# Side-chain replacements in a nanobody against a Streptomyces YozE family protein

Target, a YozE family protein from Streptomyces: MSEWLAAFAGESSAIGDLARDAAADPGWPQGPHELGVFREHVEDQGAVEAALEGLEQAWEQYEVWS

Starting binder, a 124-residue nanobody: QVQLVESGGGLVQAGGSLRLSCAASERIDDFPMTGWFRQAPGKEREFVAAIKRSGGSTDYADSVKGRFTISRDNNKNTISLQMNSLKPEDTAVYYCAALSFEEVGGRGGPRDHWGQGTQVTVSS

The two are predicted to dock like this:
Amino acid sequence: MSEWLAAFAGESSAIGDLARDAAADPGWPQGPHELGVFREHVEDQGAVEAALEGLEQAWEQYEVWS
Amino acid sequence: QVQLVESGGGLVQAGGSLRLSCAASERIDDFPMTGWFRQAPGKEREFVAAIKRSGGSTDYADSVKGRFTISRDNNKNTISLQMNSLKPEDTAVYYCAALSFEEVGGRGGPRDHWGQGTQVTVSS
Repeated sequence: MSEWLAAFAGESSAIGDLARDAAADPGWPQGPHELGVFREHVEDQGAVEAALEGLEQAWEQYEVWS
Repeated sequence: QVQLVESGGGLVQAGGSLRLSCAASERIDDFPMTGWFRQAPGKEREFVAAIKRSGGSTDYADSVKGRFTISRDNNKNTISLQMNSLKPEDTAVYYCAALSFEEVGGRGGPRDHWGQGTQVTVSS
């Protein structure tokens, strides 16, 4: 599971739900490390807009904090 | 309101060491990420080091890897930055920072919290 997303697994919001879903997802992408890879996967799972927004916000913070 | 207070800055000779500390008004383990940024005069603030709540994993800017070590003490509610082998280019104001997310509704998004900064000056 992606370390950039795992940090949020304790949150009670959409980003936390996404992090927990990713941890339980055997099909979660292992690379390449690009937002589009993870976004496409989440979209293919039928994610709602709030989940996609949470993904993008987490990615932006990962980029700032790394 | 979250408050972060840095200490430990000062003047040090090149090759020397300093240890920065950051005290938080709320529990450190309530933040997904905590860490340090720095800003030299006339430059943009840059990432230095972070420690994540989940698993305690750490990340460092390439320019400080091997010289700086971030650590967290949840009992004292502090994070620390041990800076070794300091260079003049490490001269900057160092800021303690913490990331939080809006909990209710899931739409608040990320919020960064910053300390006031502590000056580190490395002389040659």

The site was largely helical. Binder P32, M33, L99 and F101 covered a hydrophobic surface formed by target A7, F8, I15 and W65, and framework residues F37 and F47 also lay against target W65. Binder R53 and R107 formed salt bridges with target E11 and E53, respectively.

None of these binders was made or assayed, so all structures and binding effects are predictions. Numbering is sequential along each chain and follows no antibody scheme. Each trial made replacements in the baseline, the best binder up to that point.

Trial 1. D30E, P32I, L99V and R107G were combined. D30 had grazed target E11, P32 had contacted target A7, F8 and E11, L99 target F8, Q61 and W65, and R107 target E53. Taken together, the replacements appeared binding-neutral in the prediction, and the baseline stayed. The salt bridge disappeared, I32 lost target A7 and V99 lost target F8. New contacts elsewhere, including a hydrogen bond from binder D112 to target Q61, may have compensated.

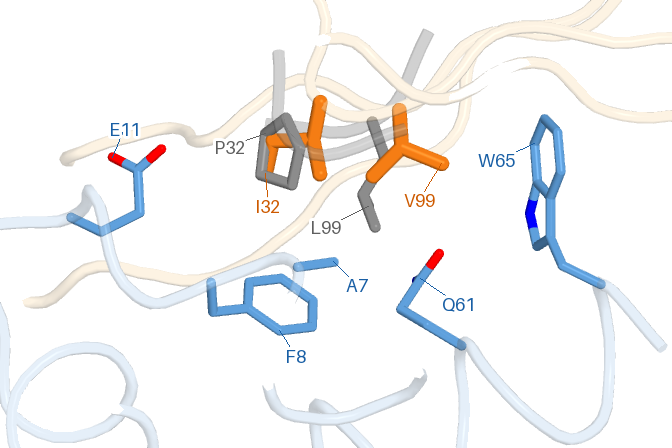
P32I and L99V near target A7, F8, E11, Q61 and W65, with old side chains gray, new ones orange and target residues blue. Each close-up shows one of several predicted models, with close polar atoms joined by dashes; a bond that most other predictions lack is treated as absent in the text.

Trial 2. A98I enlarged a CDR3 residue that had only brushed target W65. As a result, predicted affinity was lost, and alanine was kept. No reliable complex emerged, possibly because the branched side chain did not fit there.

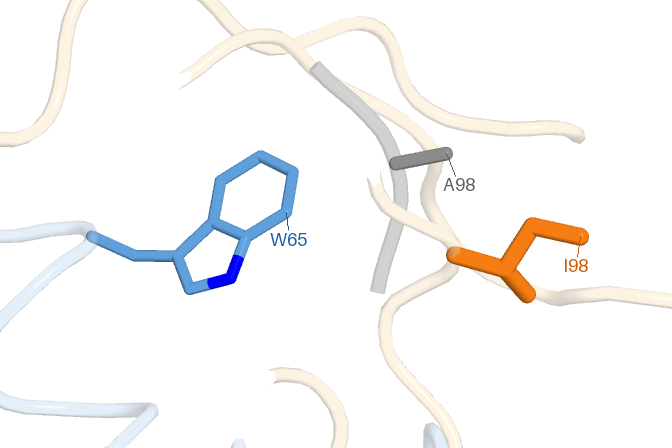
A98I beside target W65.

Trial 3. D112N removed a CDR3 charge in marginal contact with target Q61 and W65. It probably left the modelled binder binding more tightly, and it entered the baseline. N112 hydrogen-bonded to target Q61, while binder M33, F101 and P110 gained packing. A neutral amide, able to both donate and accept hydrogen bonds, plausibly suited this partner better than a carboxylate.

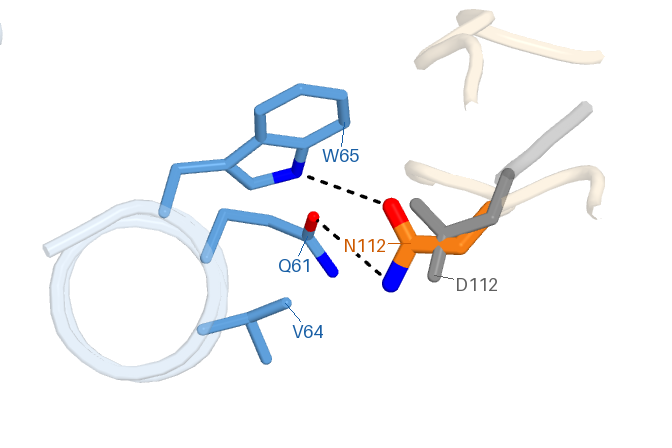
D112N with target Q61, V64 and W65.

Trial 4. G109R replaced a CDR3 glycine that had grazed target Q57. Taken on its own, it appeared neutral for predicted binding and was not kept. The arginine engaged the target no further than glycine had.

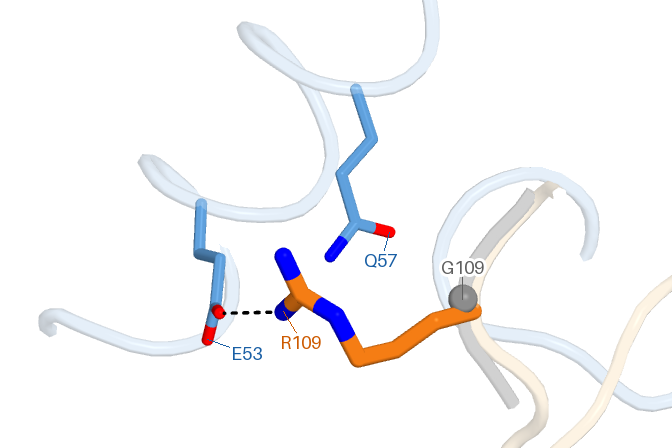
G109R near target E53 and Q57.

Trial 5. P32G, M33F and G35K in CDR1 accompanied F101L in CDR3. P32, M33 and F101 had all contacted target F8, while M33 had also met target W65, which G35 only skimmed. As a result, much predicted affinity was lost, and the set was discarded. The binder could not be placed reliably. Disrupted packing around the two target rings was a plausible cause, but no replacement could be singled out.

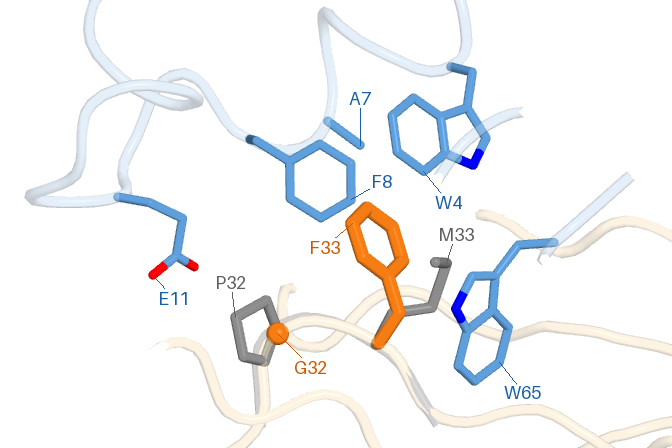
M33F and P32G laid onto the earlier pose, with target W4, A7, F8, E11 and W65.

Trial 6. P32I, K52R, F101Y and G109R were combined. P32 had contacted target F8 and E11, K52 in CDR2 target A7, and F101 target F8, E11, S13 and I15, while G109 had brushed target Q57. The set probably tightened modelled binding and became the baseline. R52 hydrogen-bonded to the backbone of target W4 and lay against target A7 and F8, and Y101 settled on target S13, A14 and I15. Contacts at binder positions 32 and 109 were unchanged, making R52 and Y101 the likelier contributors, although neither was isolated.

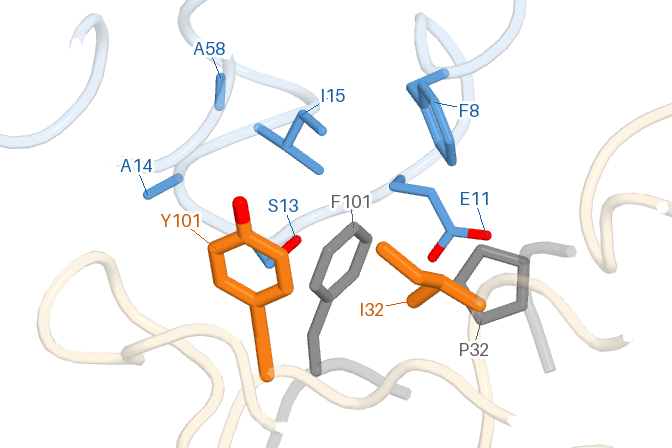
F101Y and P32I with target F8, E11, S13, A14 and I15.

Trial 7. I32R put a charge where isoleucine had rested against target F8 and E11. Taken on its own, it appeared to disfavor predicted binding strongly, and I32 stayed. R32 formed a salt bridge with target E11 but left target F8, and binder R52 and Y101 both lost contacts. The ion pair apparently could not repay the lost hydrophobic packing.

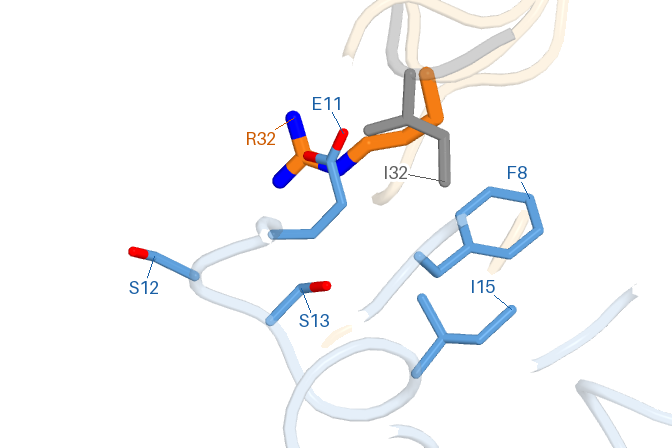
I32R with target F8, E11, S12, S13 and I15.

Trial 8. T34S trimmed a CDR1 residue at the fringe of target W65. Predicted affinity was neither gained nor lost, and the baseline stood. Serine remained equally peripheral, suggesting that the methyl group had contributed little.

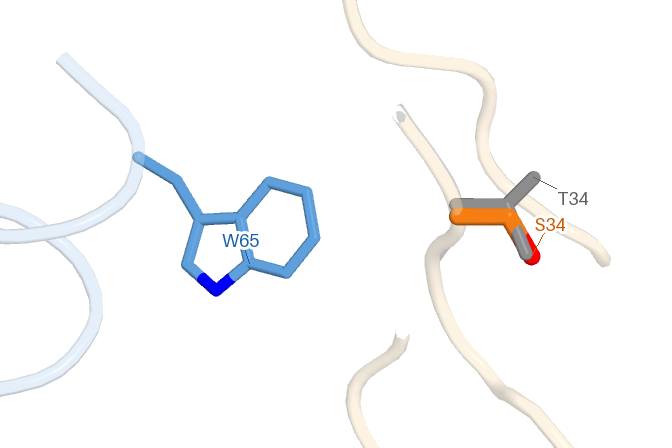
T34S beside target W65.

Trial 9. G105F added a ring to a CDR3 position that had grazed target S12. The modelled binder probably bound just as tightly, and glycine was retained. F105 found no lasting partner, and a new salt bridge between binder R109 and target E53 brought no evident benefit.

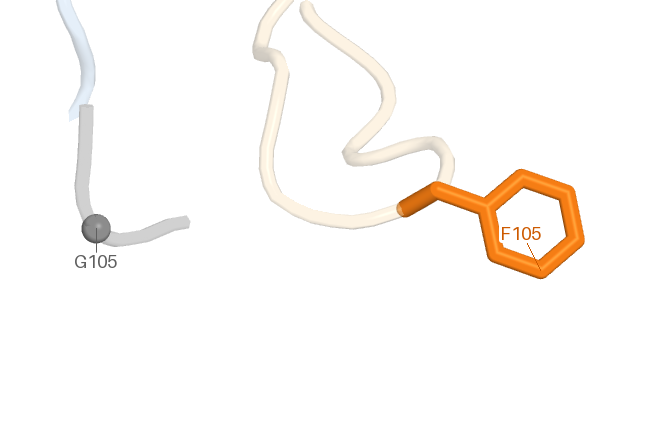
G105F, with the old binder laid onto the new pose and no target residue close enough to draw.

Trial 10. M33I, S100A, Y101F and R109E were combined. M33 had contacted target F8 and W65, and Y101 target S13 to I15. R109 had skimmed target Q57, and S100 had lacked a stable partner. As a result of the set, predicted affinity was lost, and the baseline was unchanged. I33 traded target F8 for W4, F101 left target A14, and binder R52 lost its backbone bond. E109 hydrogen-bonded to target Q57 but lay near target E53, so charge repulsion may have contributed.

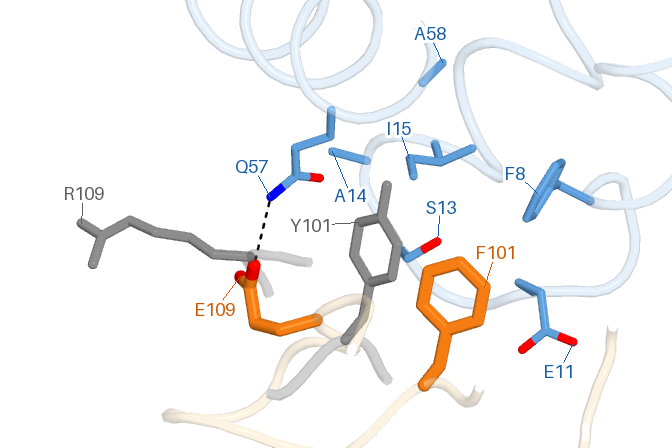
Y101F and R109E with target F8, E11, S13, A14, I15 and Q57.

Trial 11. Y101S and N112V replaced the ring covering target S13 to I15 and the amide bonded to target Q61. The pair probably loosened modelled binding and was dropped. S101 scarcely reached target S13, and V112 lay against target W65 without the hydrogen bond. Either loss could have been responsible.

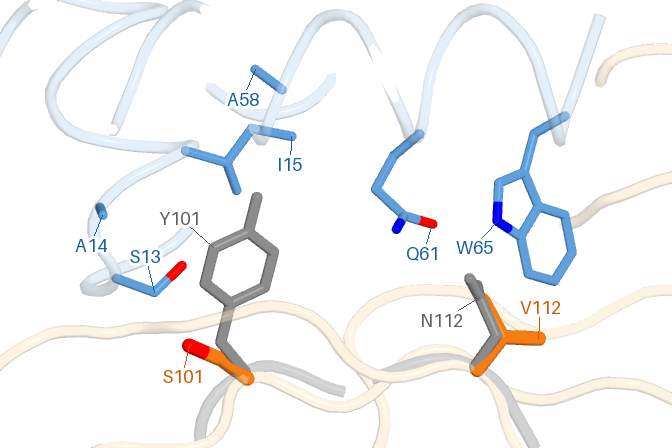
Y101S and N112V with target S13, A14, I15, Q61 and W65.

Trial 12. I32M, Y101R, P110L and N112D were combined. I32 had contacted target F8 and E11, Y101 target S13 to I15, P110 target Q57 and Q61, and N112 target Q61. Taken together, they appeared to disfavor predicted binding and were not adopted. M32, L110 and D112 each added an interaction, but R101 held only target S13. Losing the ring or restoring the charge at position 112 may have outweighed those additions.

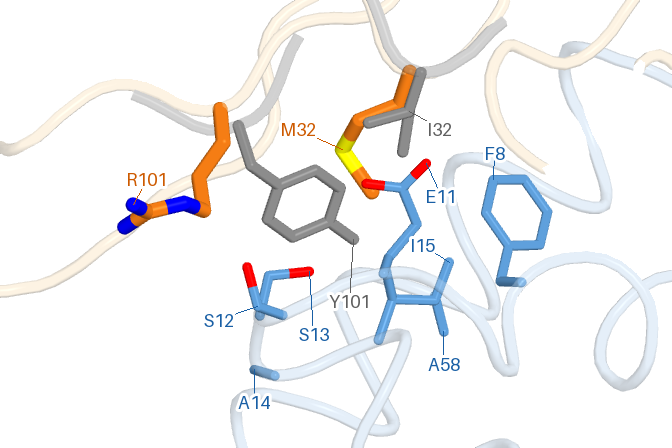
I32M and Y101R with target F8, E11, S13, A14 and I15.

Trial 13. R52E reversed the charge of the CDR2 residue that had engaged target W4, A7 and F8. As a result, predicted affinity was lost, and arginine stayed. E52 made only glancing contact with target E3 and A7. The likely reason was that glutamate is shorter, cannot donate a hydrogen bond to the backbone, and faced another acid.

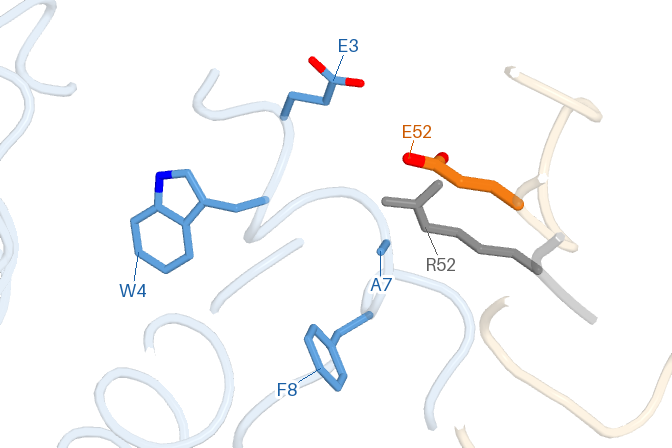
R52E with target E3, W4, A7 and F8.

Trial 14. L99I and Y101F altered CDR3 residues that had contacted target Q61 and W65, and target S13 to I15, respectively. The pair probably left the modelled binder binding far less tightly and was rejected. The pose shifted, I99 lost target Q61, F101 left target A14, and binder R52 lost its backbone bond. Earlier baselines had accommodated F101, so branching close to the backbone at position 99 was suspect. However, the similarly branched valine had been tolerated in trial 1, leaving the cause uncertain.

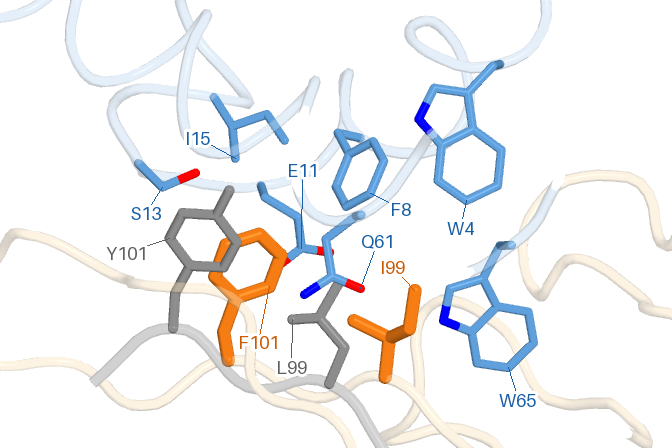
Y101F and L99I with target W4, F8, E11, S13, I15, Q61 and W65.

Trial 15. M33L, L99A, Y101G and P110K changed residues that had together covered target F8, S13 to I15, Q57, Q61 and W65. Taken as a set, they appeared to disfavor predicted binding strongly, and the baseline stood. No dependable complex was obtained, plausibly because so much packing surface was removed at once.

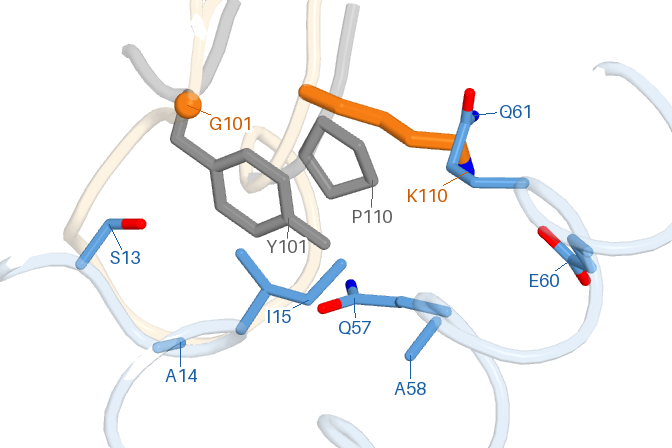
P110K and Y101G laid onto the earlier pose, with target S13, A14, I15, Q57 and Q61.

Trial 16. G108Q and P110L were paired in CDR3. G108 had brushed target A14 and Q57, and P110 had rested on target Q57 and Q61. As a result, predicted affinity was gained, and both entered the baseline. Q108 hydrogen-bonded to the backbone of target A14, while L110 kept proline's contacts and bonded to target Q57 through its own backbone. Binder S54 and Y101 added bonds to the backbone of target G10 and I15. Replacing proline frees a backbone NH, which may have helped, but the two effects were not separated.

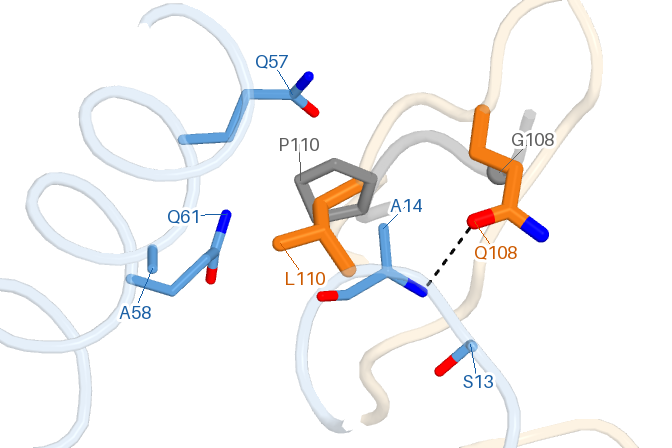
P110L and G108Q with target S13, A14, Q57, A58 and Q61.

The best design came from trial 16 and carried P32I, K52R, F101Y, G108Q, G109R, P110L and D112N. Its interface was modelled with confidence, and it was predicted to bind far better than the starting nanobody.

Final sequence: QVQLVESGGGLVQAGGSLRLSCAASERIDDFIMTGWFRQAPGKEREFVAAIRRSGGSTDYADSVKGRFTISRDNNKNTISLQMNSLKPEDTAVYYCAALSYEEVGGRQRLRNHWGQGTQVTVSS

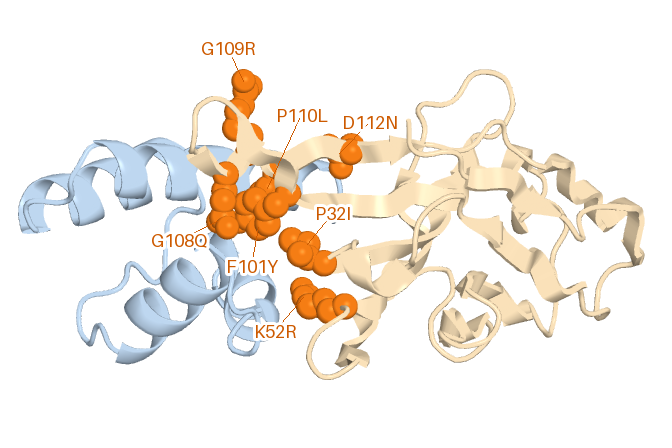
The final complex, with the target pale blue, the binder pale orange and side chains that differ from the start as orange spheres.

Overall, the predictions favored hydrophobic cover of target F8 and W65, supplied by binder I32, M33, F37, F47 and L99, and an aromatic ring at binder position 101, preferably tyrosine, against target S13 to I15. Around this core they favored hydrogen bonding: arginine at 52 and glutamine at 108 to the target backbone, the backbone of leucine at 110 to target Q57, and neutral asparagine at 112 to target Q61. Salt bridges to target E53 seemed to add little. The predictions argued against arginine at binder position 32, glutamate at 52 and isoleucine at 98. Less directly, because the replacements came in groups, they also argued against isoleucine or alanine at 99, a nonaromatic residue at 101 and an acid at 109.